Biochemist: The target is the heme ABC transporter ATP-binding protein from Archangium.

Target sequence: MALEVRDLHCRLGETQLLSGIHLTLNPGELTVVIGRNGAGKSTFFKHLAGELPCQRGEIRVFGAPIGSGSKPELARRKAVLPQTTNLQFAYEALEVVMLGRLPHQQNRPESREDVRIARACLERVGLEGYEGRNYLTLSGGEQQRVHLARALAQIHENTGSRLLLLDEPTSSLDVAHQHKTLRIVKELTREGVAALLILHDLNLVAQYADKVLVLAERQAIACGSPHEVMTSDILSRAFGFPMTTVPHPWLDCPMIVSGARPREAPLEQHPS

Starting minibinder: MSESEKFLEEMKKLLKEAEKEGMSKEESKKIYKDAKKIYVDVLATYSKQMNIIQDLFLFIKKIYKLRQQ

Predicted structure:
């Protein structure tokens, strides 16, 4: 298994942020964490990324306690893409993607193979031919795909389990680019990469996730397939707002509609 | 101090050193190598300051390449 969380708790001062979280992330599995703002998604993500130490409970990455091994070795197998990236200088897109190859270089210079991999990763995210483009001239969506390519180049080793953690990778993208991004991640999981994402669009979650972790009340109130957990009752509880799920018209997944069932119309509400 | 705050402060220190005038090629290479080691450690972990650290590293790399001309 790529990632295992056992009985994870987190407190900040007297405030409990996470209570008793359990999760297993297997190779080839796309997991999405959902919940309202303040439910603990960011805190949970930071623990998985290695930014926050476990106060109570355990996180294991590739069979070892998180933080116990060589950071360069971990960086070749685990990549994290934060929600936003801002670079302030005129770098070529290829230079940004090549950052992902640094863990593979150790003490040697950049190789032709590193360049070949970085170019292939640009192509994979739909930016073929962008190698020499000035990063600052790219749209926000193109910049995000450059950083996704960097993450892909980072874990581009054919050496066992790999882990990809993405913090809201579809925010600020139009619908076409949201789907393109999630299809890329889904293809990686078919190649054996384990992926965990934070997403806010529940219909994208329903279409792409293999497993959904629902955070509410600082705990995991449900974990399972979209069919198992993206129900009217669970989603309404998690988001504090009436939610209805119905079958998607042509995909084997739920479709989520927000809002309460209409009230029965009053009999005499006919202004002329 | 959190681990990410330590990375940021170390990278800022290296940038300040990299900007000094009169530096030898060997000194510039050492700074770049140290910055690269820090950045590889950042790639292994999530940090809310990853964007800033990434930008500082790329700037140190640019200075290094100019000094090797």
């Amino acid at each position: 298994m790529a990632l295992e969380v056992r009985d994870l708790h987190c407190r900040l001062g007297e405030t409990q942020l996470l209570s008793g979280i359990h999760l297993t992330l297997n190779p080839g599995e796309l997991t999405v964490v959902i919940g309202r703002n303040g439910a603990g998604k960011s805190t949970f993500f930071k623990h998985l990324a290695g930014e926050l130490p476990c106060q109570r409970g355990e996180i294991r990455v590739f069979g070892a306690p998180i933080g116990s091994g060589s950071k360069p070795e971990l960086a070749r197998r685990k990549a994290v893409l934060p929600q936003t990236t801002n670079l302030q200088f005129a770098y070529e897109a290829l230079e940004v993607v090549m950052l992902g190859r640094l863990p593979h270089q150790q003490n040697r210079p950049e190789s032709r193979e590193d360049v070949r991999i970085a170019r292939a990763c640009l192509e994979r995210v739909g930016l073929e031919g962008y190698e020499g483009r000035n990063y600052l001239t790219l749209s926000g969506g193109e910049q995000q795909r450059v950083h996704l390519a960097r993450a892909l180049a980072q874990i581009h080793e054919n050496t066992g389990s790999r882990l990809l953690l993405l913090d809201e990778p579809t925010s600020s993208l139009d619908v076409a680019h949201q789907h393109k991004t999630l299809r890329i991640v889904k293809e990686l999981t078919r190649e054996g990469v384990a992926a965990l994402l934070i997403l806010h669009d529940l219909n994208l979650v329903a279409q792409y996730a293999d497993k959904v972790l629902v955070l509410a009340e600082r705990q995991a109130i449900a974990c399972g397939s979209p069919h198992e957990v993206m129900t009217s009752d669970i989603l309404s509880r998690a988001f504090g707002f009436p939610m209805t799920t119905v079958p998607h018209p042509w995909l084997d997944c739920p479709m989520i509609v927000s809002g309460a069932r209409p009230r029965e119309a009053p009999l005499e509400q006919h202004p002329s | 101090m959190s681990e990410s705050e330590k990375f940021l402060e170390e990278m800022k220190k290296l940038l300040k050193e990299a900007e000094k005038e009169g530096m030898s090629k060997e000194e510039s290479k050492k700074i770049y190598k140290d910055a690269k080691k820090i950045y590889v450690d950042v790639l292994a972990t999530y940090s809310k300051q990853m964007n800033i650290i990434q930008d500082l590293f790329l700037f140190i790399k640019k200075i290094y390449k100019l000094r090797q001309q």

All structures and outcomes here are computed predictions, untested by experiment.

What does A44G/K48R/L58I do to the binder?

Structural biologist: It underperforms in silico, so the starting design remains the current lead. In helix 2, glycine gives up A44's packing against target K71 and A75, while R48 in the loop brings a like charge near target K46. Either could hurt. I58 keeps leucine's partners.

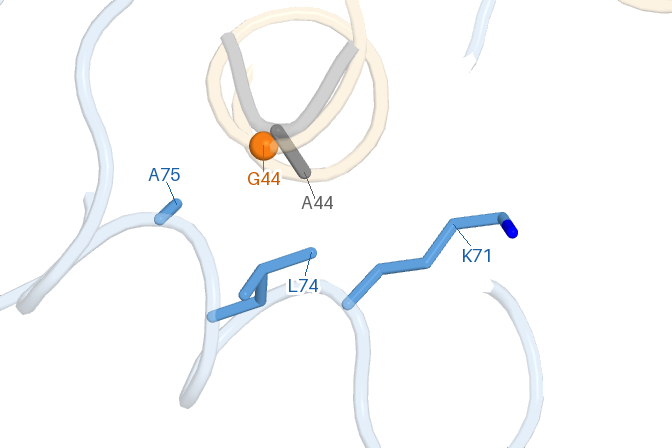
A44G beside target K71, L74 and A75, with the old side chain gray, the new orange and target residues blue. The close-ups each come from a single predicted structure, whose polar contacts are dashed; a bond that most other predictions lack is treated as absent in the text.

Biochemist: And Y39K/L58F?

Structural biologist: It is predicted to bind far worse. Binder Y39 lies against target L99 and L102, and binder L58 against target Y91 and L99. The candidate cannot be placed reliably, but added charge or bulk may suit this hydrophobic patch poorly.

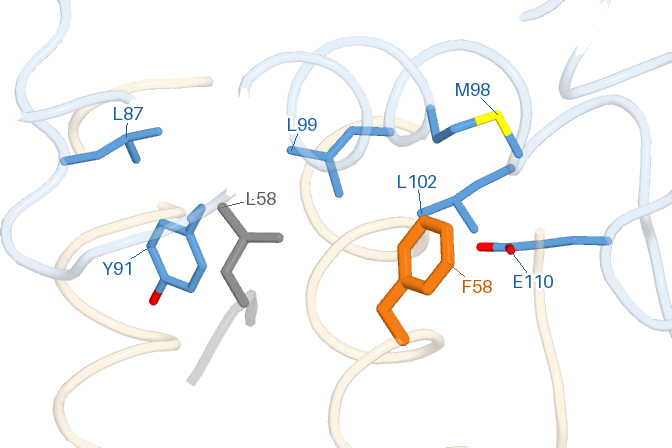
L58F overlaid on the earlier pose, near target Y91, L99 and L102.

Biochemist: What about Q54M/D55E, in helix 3?

Structural biologist: The modelled interface improves, making this the current lead. Flexible, nonpolar M54 keeps target L87 and L99 and adds T85 and R150. E55, a carbon longer than aspartate, hydrogen-bonds to the target backbone at F89 as well as Q88. Either edit could be responsible.

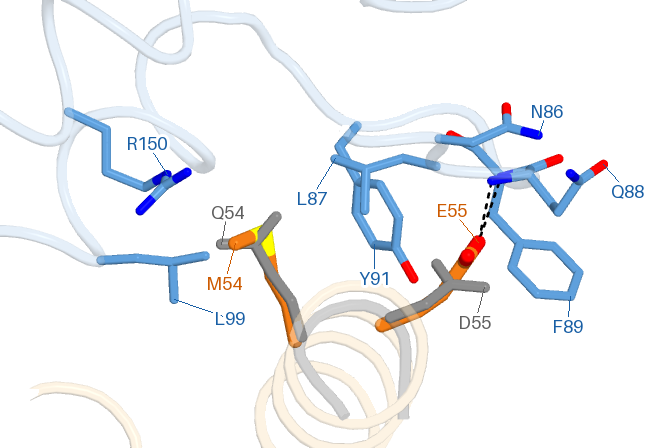
Q54M/D55E among target L87, Q88, F89, L99 and R150.

Biochemist: How does K48Y/K61N compare?

Structural biologist: It comes out about level and is not kept. Y48 rests more fully on target E51 than lysine does, while N61 loses the salt bridge to target E110. The effects may cancel, or both be small.

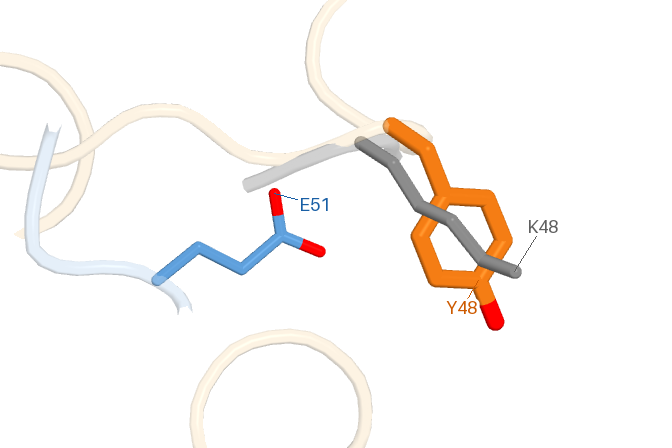
K48Y beside target E51.

Biochemist: What happens with V40W/N51H?

Structural biologist: The modelled interface deteriorates sharply. W40 retains valine's contacts with target P72, L102 and P103, adding Q106 and a hydrogen bond to the L102 backbone. H51 adds target N86. However, binder M54 loses target L87, so the larger rings may disturb the fit elsewhere.

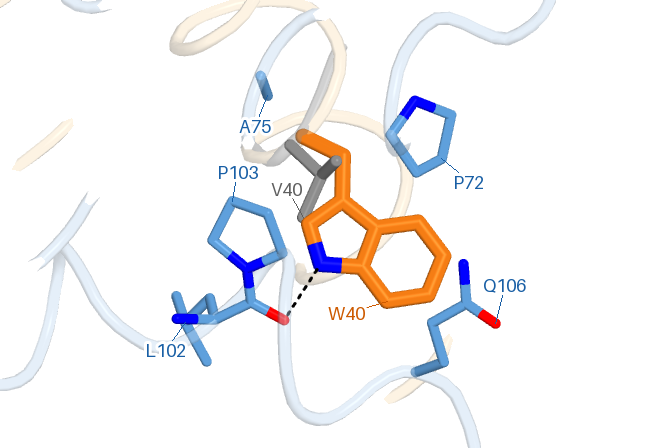
V40W against target P72, L102, P103 and Q106.

Biochemist: And Y46I/E55R?

Structural biologist: It underperforms badly in silico, with no dependable placement. In the current lead, Y46 covers target A49, E51, V80 and P82, and E55 accepts hydrogen bonds from the target backbone. Arginine's side chain cannot accept them, a plausible cause, though isoleucine may contribute.

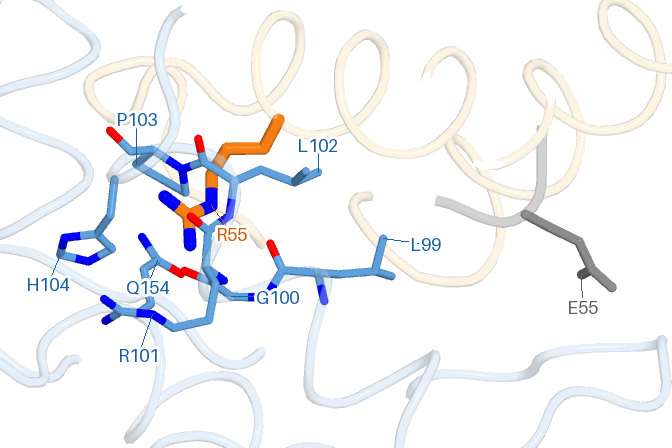
E55R superimposed on the earlier pose, with target L99, L102, P103 and Q154.

Biochemist: What comes of E3L/L43Y/K48R?

Structural biologist: Predicted binding is much worse. L3, in helix 1, forfeits the salt bridge to target K71. Y43 trades target P103 and Q154 for packing and a hydrogen bond with R150, and R48 leans on target E51. Binder A44 and Y46 both lose contacts, suggesting that the new tyrosine displaces its neighbours.

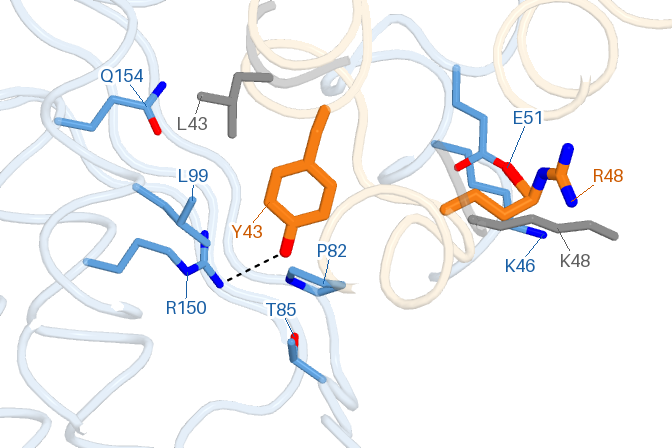
L43Y/K48R with target E51, R150 and Q154.

Biochemist: How about V40Y/A44H?

Structural biologist: This also underperforms heavily in silico. Y40 hydrogen-bonds to the target backbone at L102 and Q106 but leaves P72, and H44 adds target L74. Binder E3 and D41 both lose target K71, perhaps because this face of helix 2 sits too close to accommodate rings.

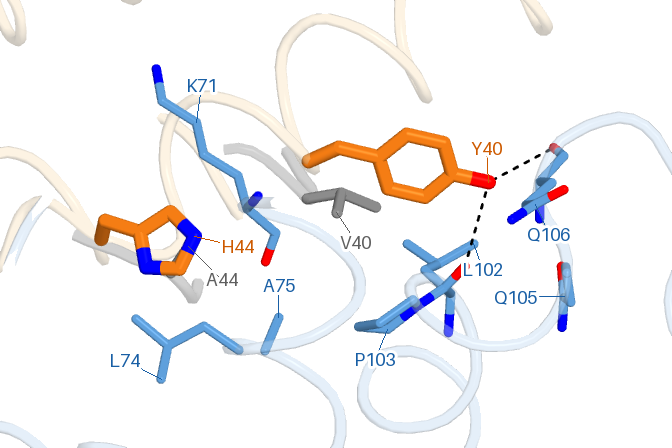
V40Y/A44H near target K71, L74, L102 and Q106.

Biochemist: What does K33L/E55D do?

Structural biologist: The prediction hardly moves, and the current lead stays. Binder position 33 only grazes target N107 either way. D55 loses the hydrogen bond to target F89 but gains bonds to Y91. Either acid seems acceptable, hinting that M54 matters more in the earlier gain.

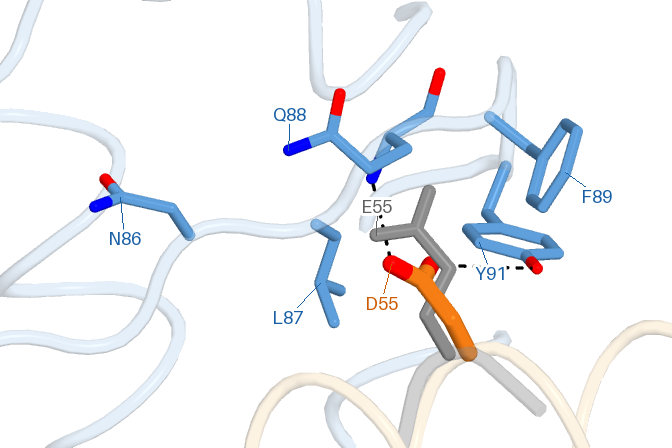
E55D beside target L87, Q88, F89 and Y91.

Biochemist: And V40Y/T45R/S47P?

Structural biologist: The modelled interface deteriorates greatly, and the binder shifts. Y40 loses target L102, R45 loses threonine's backbone hydrogen bond to target E51, and P47 settles against target A49 and V80. Binder D41 replaces E3 in the salt bridge to target K71. With so much rearranged, no single edit can be blamed.

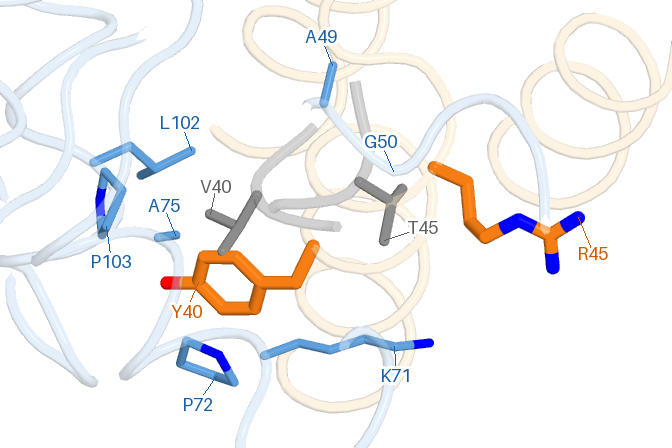
V40Y/T45R with target G50, K71, P72, A75 and P103.

Biochemist: Where does D41K/Y46Q land?

Structural biologist: Roughly even in silico, so it is not carried forward. K41 still touches target K71 despite the charge reversal, and Q46 keeps only target V80 among tyrosine's partners. The aromatic ring appears dispensable.

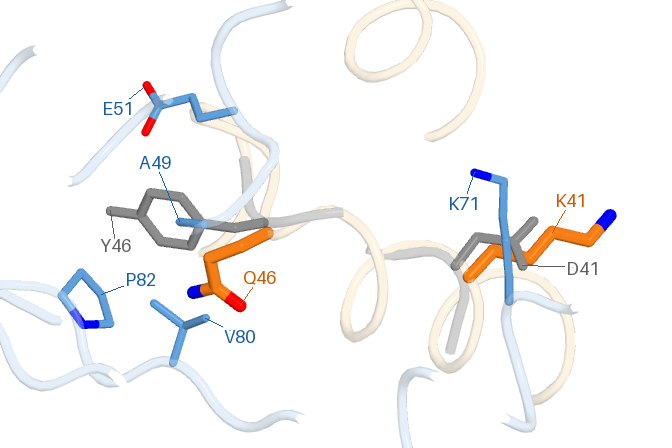
D41K/Y46Q near target A49, E51, K71, V80 and P82.

Biochemist: What about A44S/M54V?

Structural biologist: It is predicted to bind far worse. S44 moves from target K71 to L74 and A75, with a backbone hydrogen bond to K78. V54 holds target L87 but loses T85, L99 and R150. Short, branched valine probably lacks the reach, although serine may share the blame.

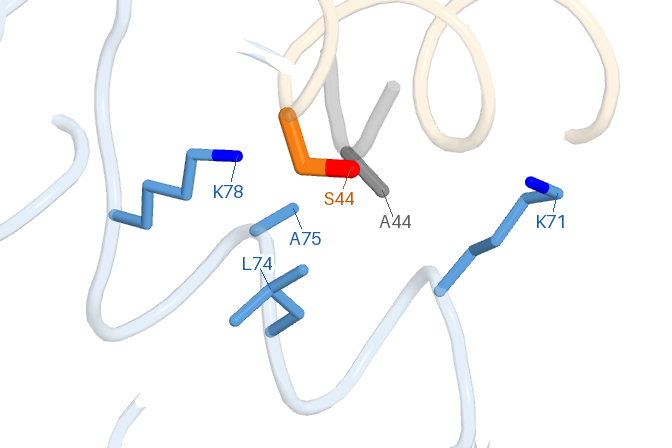
A44S among target K71, L74, A75 and K78.

Biochemist: And L43V/Q49A?

Structural biologist: This candidate outperforms in silico and becomes the current lead. L43 sits against target P103 and Q154, whereas V43 merely brushes target A75 and Q154. Binder position 49 has no lasting contact before or after. The contacts do not explain the gain.

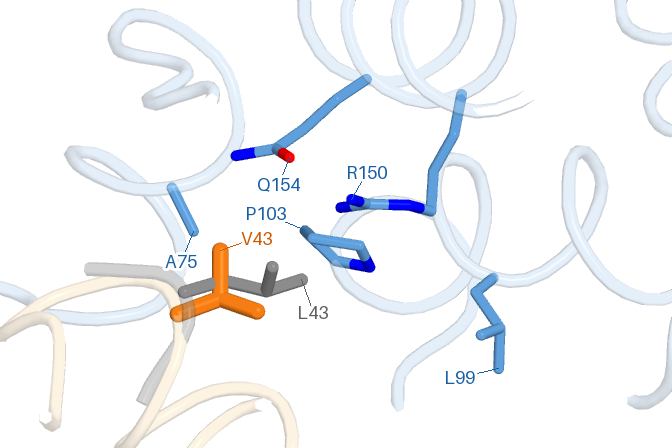
L43V near target A75, P103 and Q154.

Biochemist: How does V40I/K48L fare?

Structural biologist: It is predicted to bind worse. I40 meets the same target residues as valine, and L48, like lysine, only skims target E51, so the contacts offer no clear cause.

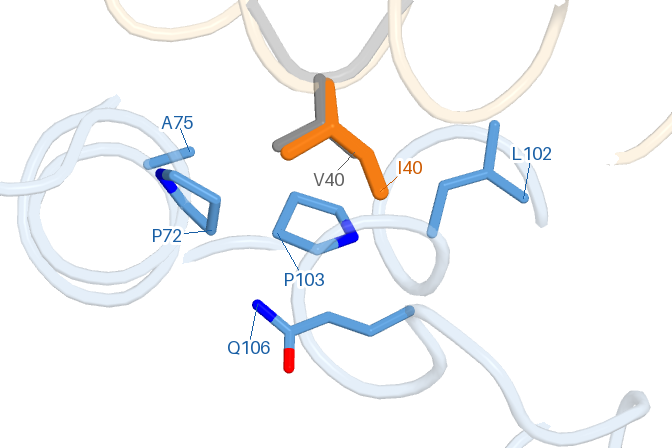
V40I against target P72, L102 and P103.

Biochemist: What happens with Y46Q/K48P/N51A?

Structural biologist: The modelled interface improves, and all three edits enter the current lead. Q46 keeps target A49, E51 and V80 but drops P82. P48 now rests on target E51, while A51 eases away from target T85. Proline may stiffen the loop and alanine may favor helix 3, but neither effect is isolated.

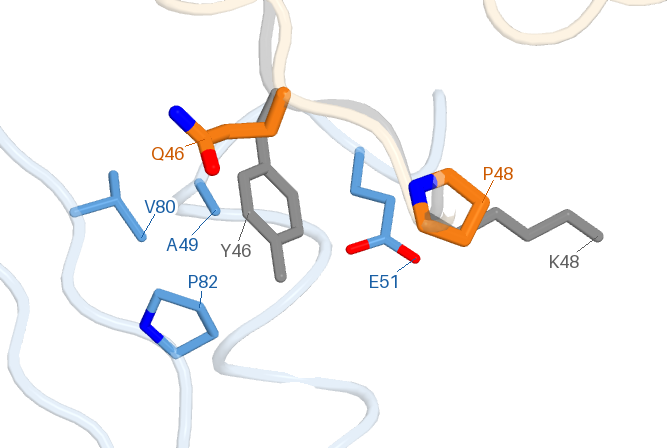
Y46Q/K48P beside target A49, E51, V80 and P82.

Biochemist: And D41F/K61F?

Structural biologist: It underperforms severely in silico, and no trustworthy pose emerges. Binder D41 lies against target K71, and binder K61 pairs with target E110. Phenylalanines probably make poor partners for these charged residues.

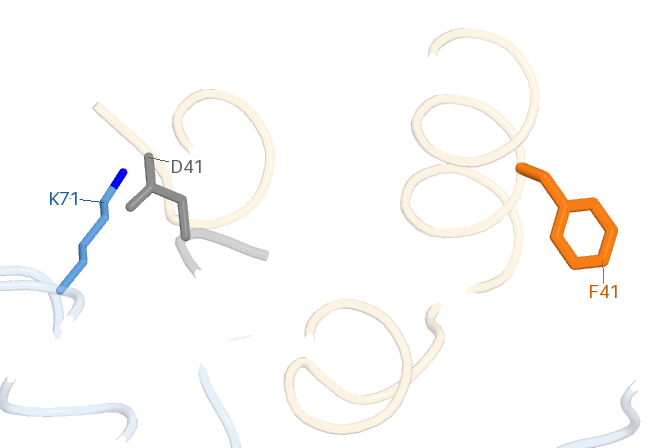
D41F overlaid on the earlier pose, beside target K71.

Biochemist: Which design is best overall?

Structural biologist: The one carrying L43V/Y46Q/K48P/Q49A/N51A/Q54M/D55E. It is predicted to bind far better than the start, with a confidently modelled interface.

Final sequence: MSESEKFLEEMKKLLKEAEKEGMSKEESKKIYKDAKKIYVDVVATQSPAMAIIMELFLFIKKIYKLRQQ

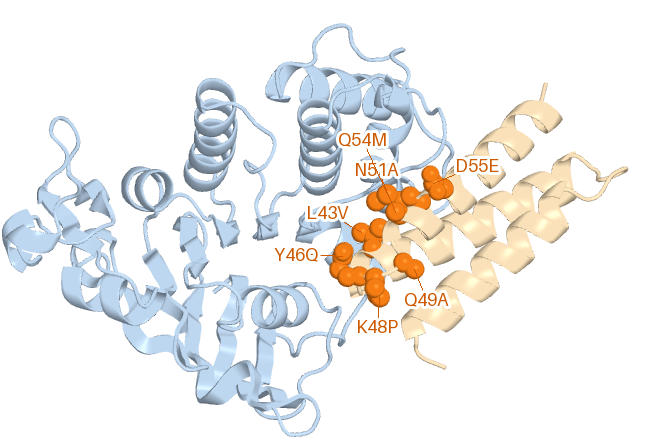
The final complex, with the target pale blue, the binder pale orange and side chains that differ from the start as orange spheres.

Biochemist: What does this target want from a binder?

Structural biologist: The predictions favor a hydrophobic centre, with binder Y39, F57 and L58 covering the patch around target L99 and L102, and binder F59 on target F89. They favor a long, flexible side chain such as methionine at binder position 54, and an acid at 55 to meet the target backbone around Q88. At the edges, binder E3 pairs with target K71, and binder K61 and K65 with target E110.

Along the binder's helix 2, the preferred residues are compact: V40, V43 and A44. Its loop accepts glutamine at 46 and proline at 48. Because the edits come in groups, the warnings are tentative, but the predictions argue against rings at binder positions 40, 43 and 44, positive charge at 39 or 55, valine at 54, and phenylalanines at 41 and 61. Extra contacts from a bulky residue can come at the expense of the surrounding fit.